Mutations in an antibody Fv directed at a cyanobacterial helix-turn-helix protein

The target, an HTH-containing protein from Cyanophyceae: MMKTSKPQQTQATVLKQIRETLSLTQFEFAAKTGISLSTIQRAESGQREPNLSYEQWKKFTSIARQAGFDPEKLPDRLSEKVAI

The starting Fv: VH: EVQLVQSGAEVKKPGSSVKVSCKASGGTISNYAINWVRQAPGQGLEWMGGILPIYGRINYAQKFQGRVTITADESTSTAYMELSSLRSEDTAVYFCARGESSSASEWDIWGQGTMVTVSS VL: QSVLTQPPSASGTPGLRVTISCSGSSSNIGLGLVNWYQHLPGTAPKLLIHSNNKRPSGVPDRFSGSKSGTSASLAISGLQSEDEADYYCAALDINSPGVVFGGGTKLTVL

Predicted complex (target, then binder):
């Protein structure tokens, strides 16, 4: 169903929402998770789903919990934009 | 072991400001999110904002944006919350809270509360 | 008009079980961890349940939490008179952003 729309704010990807909740730059988030900066940048822009190692996944889920997210309930893709 | 000790009760006039302190005793506030929660008489708990870890970013509840300022002094292990342009509906007990971890909402260490009364 | 909806009151009989509900949305309980606080008037709130269903040290095992979809529930079994208190759910809300509380539930033990 088509809806009449007006300009809306850009939805942030799941990965960006977690990082910003922690008040971390992309560089600092890369350091804490072990995910490369370029991978974070592409995931946050929605360009590419990151391919995480087991160690990166463990660090990421720890960070997600600190931010108040439930890792078991996040969307299946970290590069997916969250519907508001 | 770690305790948060808040400043004493305040009585304020409408239009003034109040600054509440929250000092960590037996511990530190470095690397922790210190959050501020208030409760007006007969009302529920309401999050006002908090300082997130180490990099100094502050998140404010939209309701208080522009009136609340949250700061921290790591050298004295003290966080501060200042609320300006006070009105009678700002009469409340103000709490600071911290988790053992840096969790955004898992707070197991709370200050004793600071009563702020706004009356004309 | 809390973002998270709780019944304003609940009552239970000593020794029996009571549950307190917390209803939210996909932007809070759906994506976030739920915490529960017990608040006795005149004191600071106490963390009762964290991470949906985990008890901090010192919280009796008769307190339990659960989450399903966009709703959460606190259960108190073996109800005691000292359980008479206000109970609040809390979670991250990505739209605020920040922490949101339920409106609170006043539990009376009869």
């Amino acid at each position: 169903m088509m809806k009449t729309s007006k300009p809306q704010q850009t939805q942030a990807t799941v990965l960006k929402q977690i990082r910003e909740t922690l008040s971390l730059t992309q560089f600092e988030f890369a350091a804490k998770t072990g995910i490369s900066l370029s991978t974070i940048q592409r995931a946050e822009s929605g360009q590419r789903e990151p391919n995480l190692s087991y160690e990166q996944w463990k660090k990421f889920t720890s960070i997600a919990r600190q931010a108040g997210f439930d890792p078991e309930k996040l969307p299946d893709r970290l590069s997916e934009k969250v519907a508001i | 072991e770690v305790q948060l000790v808040q400043s004493g009760a305040e009585v304020k006039k409408p239009g003034s400001s109040v600054k509440v302190s929250c000092k960590a005793s037996g511990g530190t506030i470095s690397n922790y999110a210190i959050n501020w929660v208030r409760q007006a008489p007969g009302q529920g708990l309401e999050w006002m904002g908090g300082i997130l870890p180490i990099y100094g970013r502050i998140n404010y509840a939209q309701k208080f944006q522009g009136r609340v300022t949250i700061t921290a002094d790591e050298s004295t292990s003290t966080a501060y919350m200042e609320l300006s342009s006070l009105r009678s509906e700002d009469t409340a007990v103000y709490f600071c809270a911290r988790g053992e971890s840096s969790s955004a909402s898992e707070w197991d260490i709370w200050g004793q509360g600071t009563m702020v009364t706004v009356s004309s | 008009q809390s973002v998270l909806t709780q019944p304003p009151s609940a009552s239970g009989t000593p020794g029996l079980r009571v549950t307190i509900s917390c209803s939210g949305s996909s932007s809070n309980i759906g994506l976030g961890l739920v915490n529960w606080y017990q608040h006795l008037p005149g004191t600071a709130p106490k963390l009762l349940i964290h991470s949906n269903n985990k008890r901090p040290s010192g919280v009796p095992d008769r307190f339990s939490g659960s989450k399903s979809g966009t709703s959460a529930s606190l259960a108190i079994s073996g109800l005691q008179s000292e359980d008479e208190a206000d109970y609040y759910c809390a979670a991250l809300d990505i739209n605020s952003p920040g922490v949101v509380f339920g409106g609170g539930t006043k539990l009376t033990v009869l």

The site comprised two target stretches, Gln17 to Leu24 and Arg65 to Lys73, each running from helix into loop, with Glu28, Lys32 and Ile84 nearby. The heavy chain (HC) met Leu22 to Leu24 through CDR-H2 and Gln66 through CDR-H3, while the light chain (LC) lay over Arg65 to Asp70. Residues are numbered sequentially along each chain, and those without an HC or LC prefix belong to the target. All structures and binding changes described here were computed, not measured. Each mutant was made from, and compared with, the working design, the best obtained up to that point.

The first mutant combined HC Tyr55 to Pro, LC Gly32 to Glu and LC Ile94 to Pro. The tyrosine had rested on Leu24 and Glu28, the glycine had grazed Gly68 to Asp70, and the isoleucine had lain against Phe69. Predicted binding was much weaker, and no reliable complex emerged. The prolines may have distorted their loops, or the glutamate repelled Asp70.

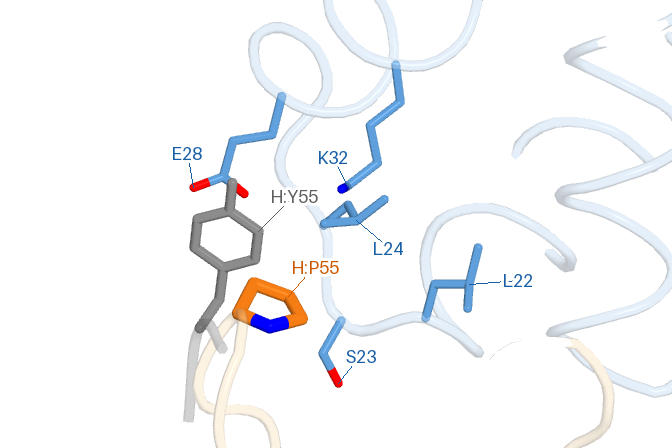
HC Tyr55 to Pro laid onto the earlier pose near Leu24 and Glu28, with the old side chain gray, the new one orange and target residues blue. Only one of the repeated predictions is pictured each time, with dashes for its possible hydrogen bonds; only those that persist from model to model count as bonds in the text.

HC Ser102 to Leu replaced a CDR-H3 residue that only brushed Gln66. This mutant was predicted to bind more tightly and became the working design. The leucine packed against Leu22 and Gln66, with a backbone hydrogen bond to the latter, probably burying nonpolar surface that serine could not reach.

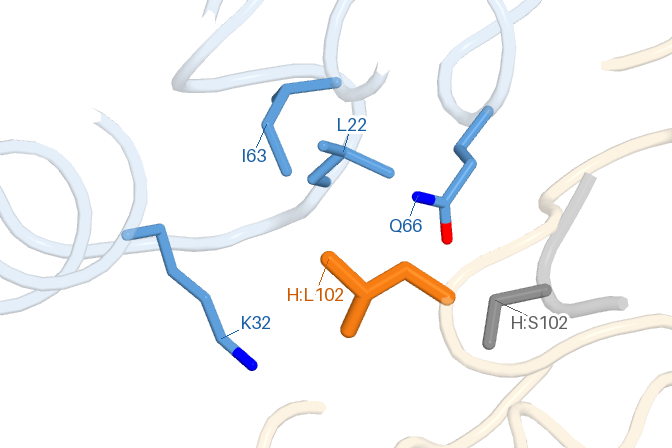
HC Ser102 to Leu beside Leu22, Lys32 and Gln66.

Next came HC Asn59 to Tyr, LC Gly32 to Leu and LC Ile94 to Gly. The asparagine had hydrogen-bonded to Ser23, the glycine had skimmed the Phe69 loop, and the isoleucine had contacted Phe69 and Ile84. The model expected weaker binding. LC Leu32 reached Phe69, but the lost hydrogen bond and isoleucine packing apparently outweighed this.

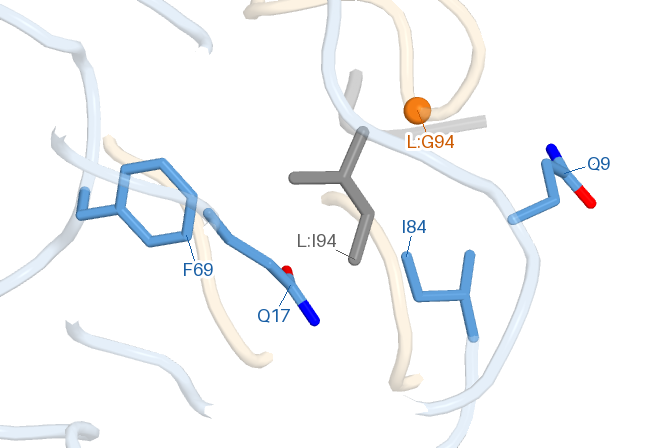
LC Ile94 to Gly with Gln17, Phe69 and Ile84.

HC Arg57 to Leu was joined by HC Ser101 to Arg and LC Leu31 to Ala. HC Arg57 had bonded to the Ser23 backbone and paired with Glu28, HC Ser101 had grazed Gln66, and LC Leu31 had touched Ile84 and shared a backbone hydrogen bond with Asp70. Binding was computed to be far weaker. Without a dependable pose, the loss of the arginine's polar contacts was only one possible cause.

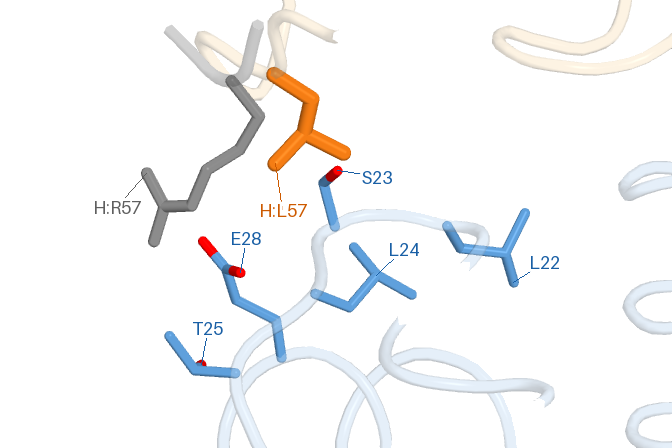
HC Arg57 to Leu near Ser23, Leu24 and Glu28.

Another mutant carried HC Asn59 to Trp, HC Ser105 to Leu and LC Gly30 to Asp, replacing the partner of Ser23 and residues at the fringes of Gly68 and Lys73, respectively. It was predicted to bind more weakly. The aspartate formed a salt bridge with Lys73, but the tryptophan hardly met Ser23 and the leucine found no lasting contact. Exposed ion pairs often contribute little, and this one may not have repaid the missing hydrogen bond.

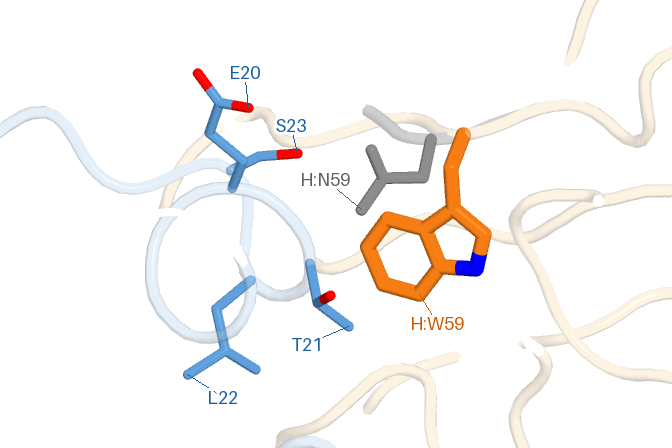
HC Asn59 to Trp beside Thr21 and Ser23.

HC Arg57 to Thr, LC Gly32 to Ser and LC Leu92 to Pro altered the partner of Ser23 and Glu28, the glycine bordering Phe69, and a leucine lying on Thr21, Gly68 and Phe69. Weaker binding was again predicted. The threonine kept the Ser23 bond but not the salt bridge, the proline lost Thr21, and the serine added little. LC Asn52 and LC Lys67 also released Asp70, suggesting that the disturbance had spread.

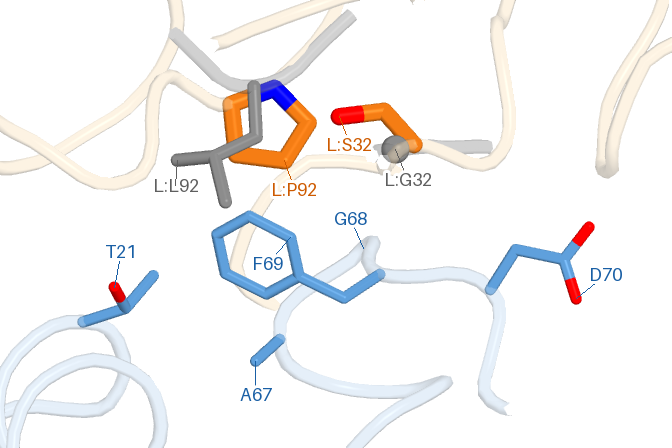
LC Leu92 to Pro and LC Gly32 to Ser, with Thr21 and Gly68 to Asp70.

In the following mutant, HC Asn59 to Leu and HC Glu100 to Leu accompanied LC Leu92 to Asn. The original residues had bonded to Ser23, grazed Gln66, and covered Thr21, Gly68 and Phe69, respectively. Predicted affinity fell sharply. HC Leu59 met Thr21, HC Leu100 made no persistent contact, and LC Asn92 retained only Phe69. An amide was probably ill suited to that largely nonpolar patch, though the Ser23 bond had gone too.

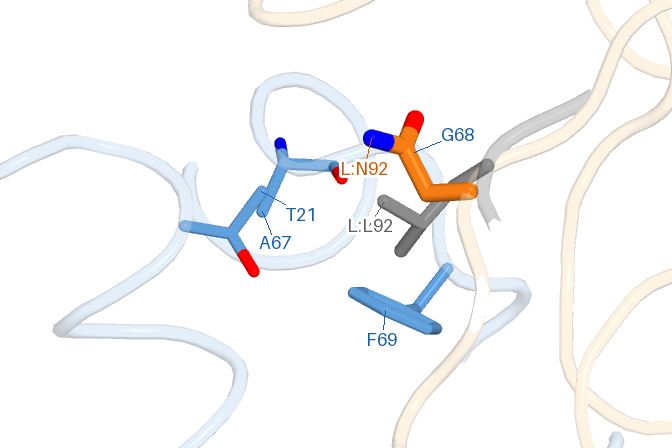
LC Leu92 to Asn facing Thr21, Gly68 and Phe69.

HC Ala104 to Ile, HC Ser105 to Thr and LC Leu31 to Gly were then combined. The alanine had touched Ala67 and bonded backbone to backbone with Gln66, the serine had brushed Gly68, and the leucine had contacted Asp70 and Ile84. Tighter binding was predicted, and all three mutations were carried forward. The isoleucine spread over Thr21, Leu22 and Ala67, the threonine stayed peripheral, and the backbone bonds to Gln66 and Asp70 survived. Fuller nonpolar packing was a plausible explanation, although no mutation was tested separately.

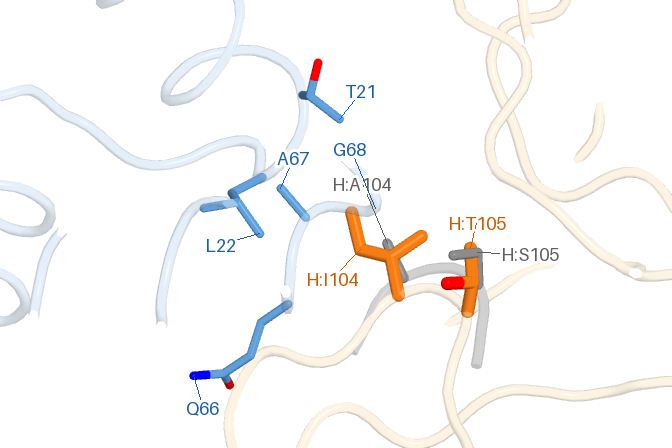
HC Ala104 to Ile and HC Ser105 to Thr, with Thr21, Leu22 and Gln66 to Gly68.

HC Ser103 to Asn changed a single residue in slight contact with Gln66. The mutant was predicted to bind much more weakly and had no trustworthy pose. So small a contact did not explain the loss; perhaps the serine shaped CDR-H3, or there was no room for a larger group.

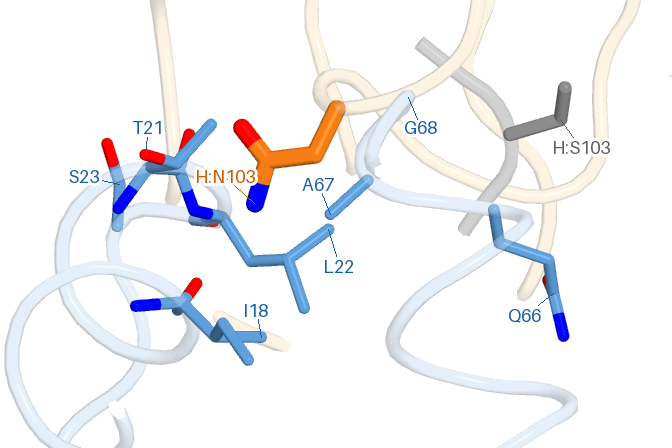
HC Ser103 to Asn laid onto the earlier pose, near Leu22, Gln66 and Ala67.

LC Ser26 to Tyr, LC Gly31 to Asp and LC Ser51 to Glu replaced a marginal neighbour of Ile84, the backbone partner of Asp70, and a marginal neighbour of Arg65. The prediction was for far weaker binding, with the complex left uncertain. A carboxylate placed beside Asp70 may have been repelled.

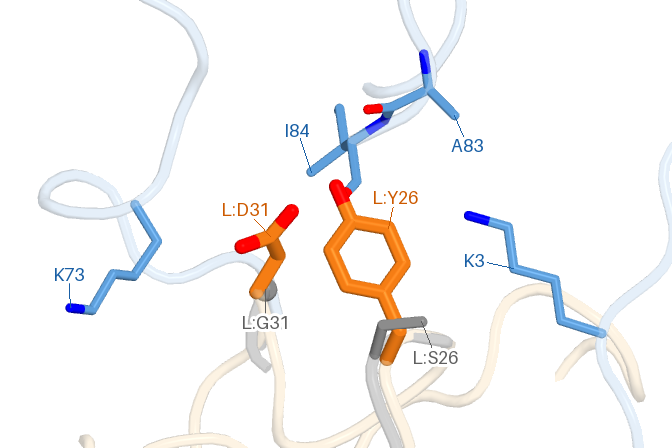
LC Gly31 to Asp and LC Ser26 to Tyr laid onto the earlier pose, near Lys73 and Ile84.

HC Asn59 to Tyr was then tested alone, the asparagine still being bonded to Ser23. Computed binding weakened greatly. The pose shifted, the ring settled on Thr25, and HC Leu102 left Lys32. Since tyrosine, tryptophan and leucine had each forfeited the Ser23 bond, the position seemed to need a compact polar side chain.

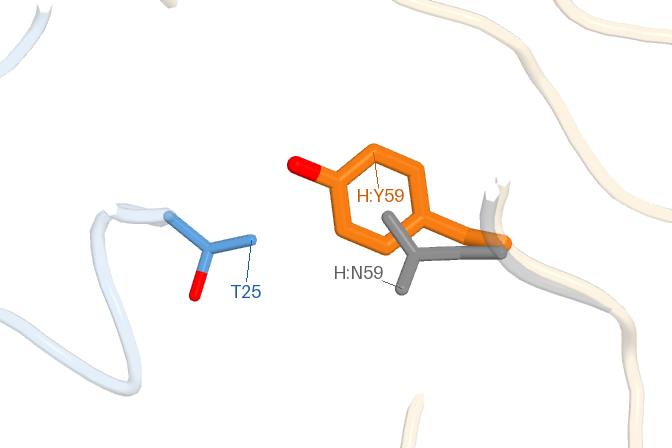
HC Asn59 to Tyr beside Thr25, with the old binder laid onto the new pose.

LC Gly32 to Met was paired with LC Pro97 to Arg. The glycine had barely reached Gly68 to Asp70, and the proline had no regular contact. The pair was predicted to bind more tightly and entered the working design. Methionine packed on Gly68 and Phe69, and arginine formed a salt bridge with Glu20. The Fv also shifted, so that HC Tyr55 gained Leu22 and a hydrogen bond to Gln66, while HC Arg57 gave up Glu28 and moved its bond from the Ser23 backbone to that of Thr21. Either new side chain, or the repositioning, could have been responsible.

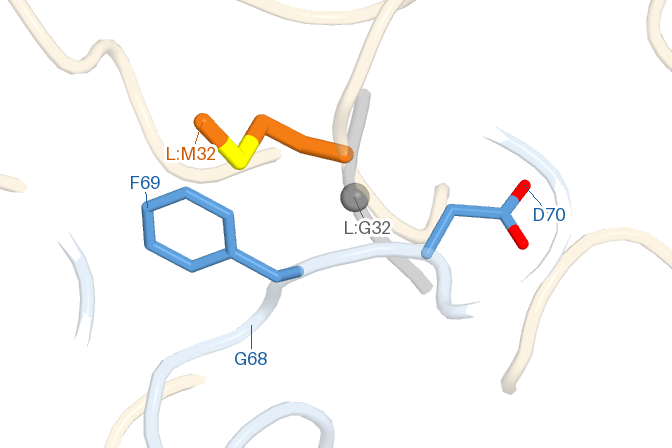
LC Gly32 to Met against Gly68, Phe69 and Asp70.

HC Tyr55 to Thr came with LC Gly31 to Ser. The tyrosine now lay on Leu22, Leu24 and Lys32 and bonded to Gln66, while the glycine bonded to Asp70. This mutant was expected to bind more weakly. The serine preserved the backbone bond, but the threonine touched only Ser23, presumably being too short to replace the ring.

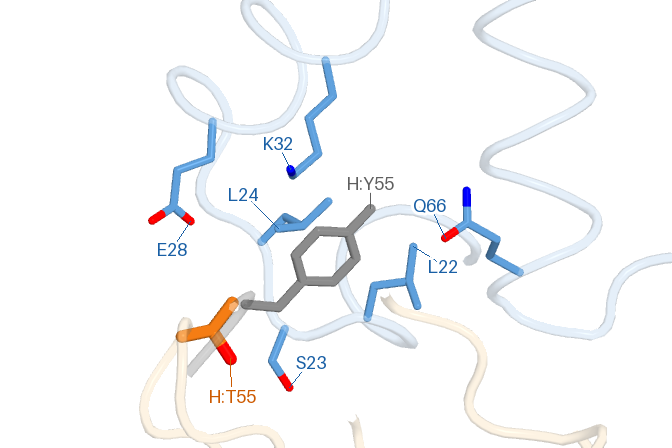
HC Tyr55 to Thr among Leu22, Ser23, Leu24, Lys32 and Gln66.

LC Leu33 to Ser, LC Ser51 to Asn and LC Gly98 to Ala followed. Only the leucine had been steadily engaged, covering Arg65 and Gly68 to Asp70 and bonding to the Gly68 backbone. A large loss of affinity was predicted. The serine kept that bond and added one to the Phe69 backbone, and the asparagine reached Arg65, but the pose moved and HC Tyr55 lost Gln66. The new polar contacts probably could not replace the leucine's broad packing.

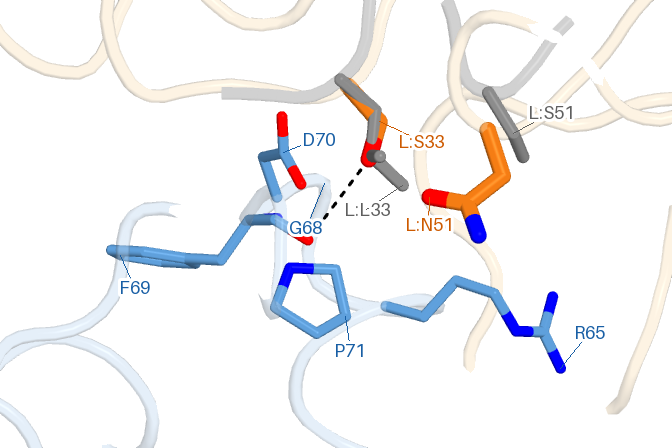
LC Leu33 to Ser and LC Ser51 to Asn, with Arg65 and Gly68 to Pro71.

HC Tyr55 to Phe removed the hydroxyl from the residue bonded to Gln66, while LC Met32 to Gly and LC Arg97 to Pro reverted the partners of Phe69 and Glu20. The result was predicted to bind far more weakly. In a shifted pose the phenylalanine held only Leu24, and the methionine packing and Glu20 salt bridge were gone. The hydroxyl's share could not be separated from that of the reversions.

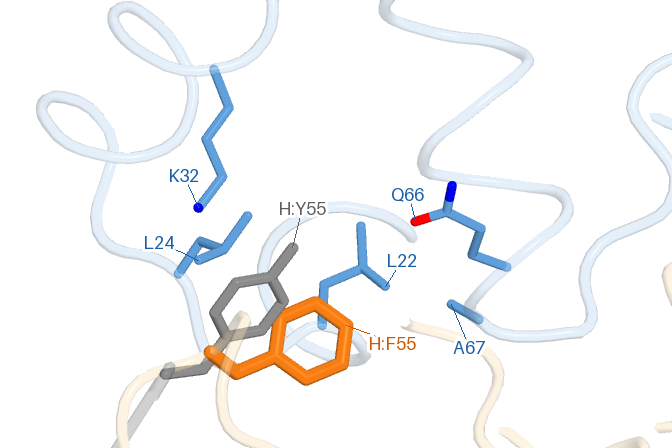
HC Tyr55 to Phe near Leu22, Leu24 and Gln66.

HC Tyr55 to Leu was combined with LC Ile94 to Trp and LC Ser96 to Trp. Besides the tyrosine's packing and Gln66 bond, this affected an isoleucine touching Gln17, Phe69 and Ile84, and a serine with no stable contact. Modelled binding was much weaker. LC Trp94 kept the same neighbours and LC Trp96 found none, whereas HC Leu55 retained only Leu24, again suggesting a need for both ring and hydroxyl.

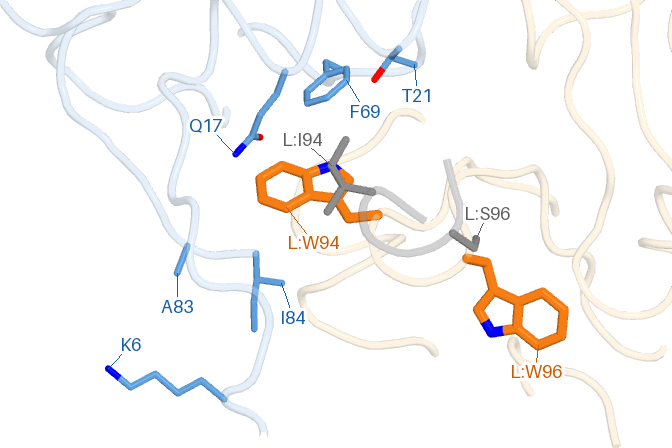
LC Ile94 to Trp and LC Ser96 to Trp, with Gln17, Phe69 and Ile84.

The best design thus carried HC Leu102, HC Ile104, HC Thr105, LC Gly31, LC Met32 and LC Arg97. It was predicted to bind far more tightly than the starting Fv, with a confidently modelled interface.

Its sequence: VH: EVQLVQSGAEVKKPGSSVKVSCKASGGTISNYAINWVRQAPGQGLEWMGGILPIYGRINYAQKFQGRVTITADESTSTAYMELSSLRSEDTAVYFCARGESLSITEWDIWGQGTMVTVSS VL: QSVLTQPPSASGTPGLRVTISCSGSSSNIGGMLVNWYQHLPGTAPKLLIHSNNKRPSGVPDRFSGSKSGTSASLAISGLQSEDEADYYCAALDINSRGVVFGGGTKLTVL

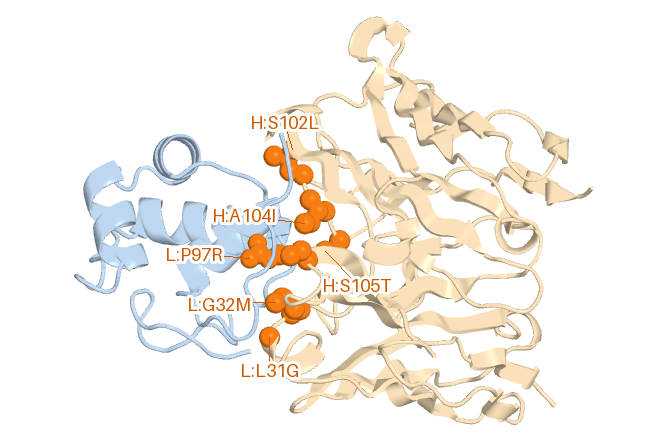
The final complex, with the target pale blue, the Fv pale orange and side chains that differ from the start as orange spheres.

The predictions favored nonpolar cover on two target patches. Around Leu22 and Gln66 to Ala67 this came from HC Leu102, HC Ile104 and HC Tyr55, whose hydroxyl could also reach Gln66. Around Gly68 and Phe69 it came from LC Met32, LC Leu33, LC Leu92 and LC Ile94. Backbone hydrogen bonds ran from HC Ile104 to Gln66, LC Leu33 to Gly68 and LC Gly31 to Asp70. At the edges, the favored design offered HC Asn59 to Ser23, HC Arg57 to the Thr21 backbone, LC Arg97 to Glu20, and LC Asn52 and LC Lys67 to Asp70.

The clearest changes to avoid, each tested alone, were HC Asn59 to Tyr and HC Ser103 to Asn. Combined mutants argued less directly against replacing HC Tyr55, making LC Leu33 or LC Leu92 polar, putting acids beside Asp70, introducing prolines at contact positions, and adding bulk where it met no target surface.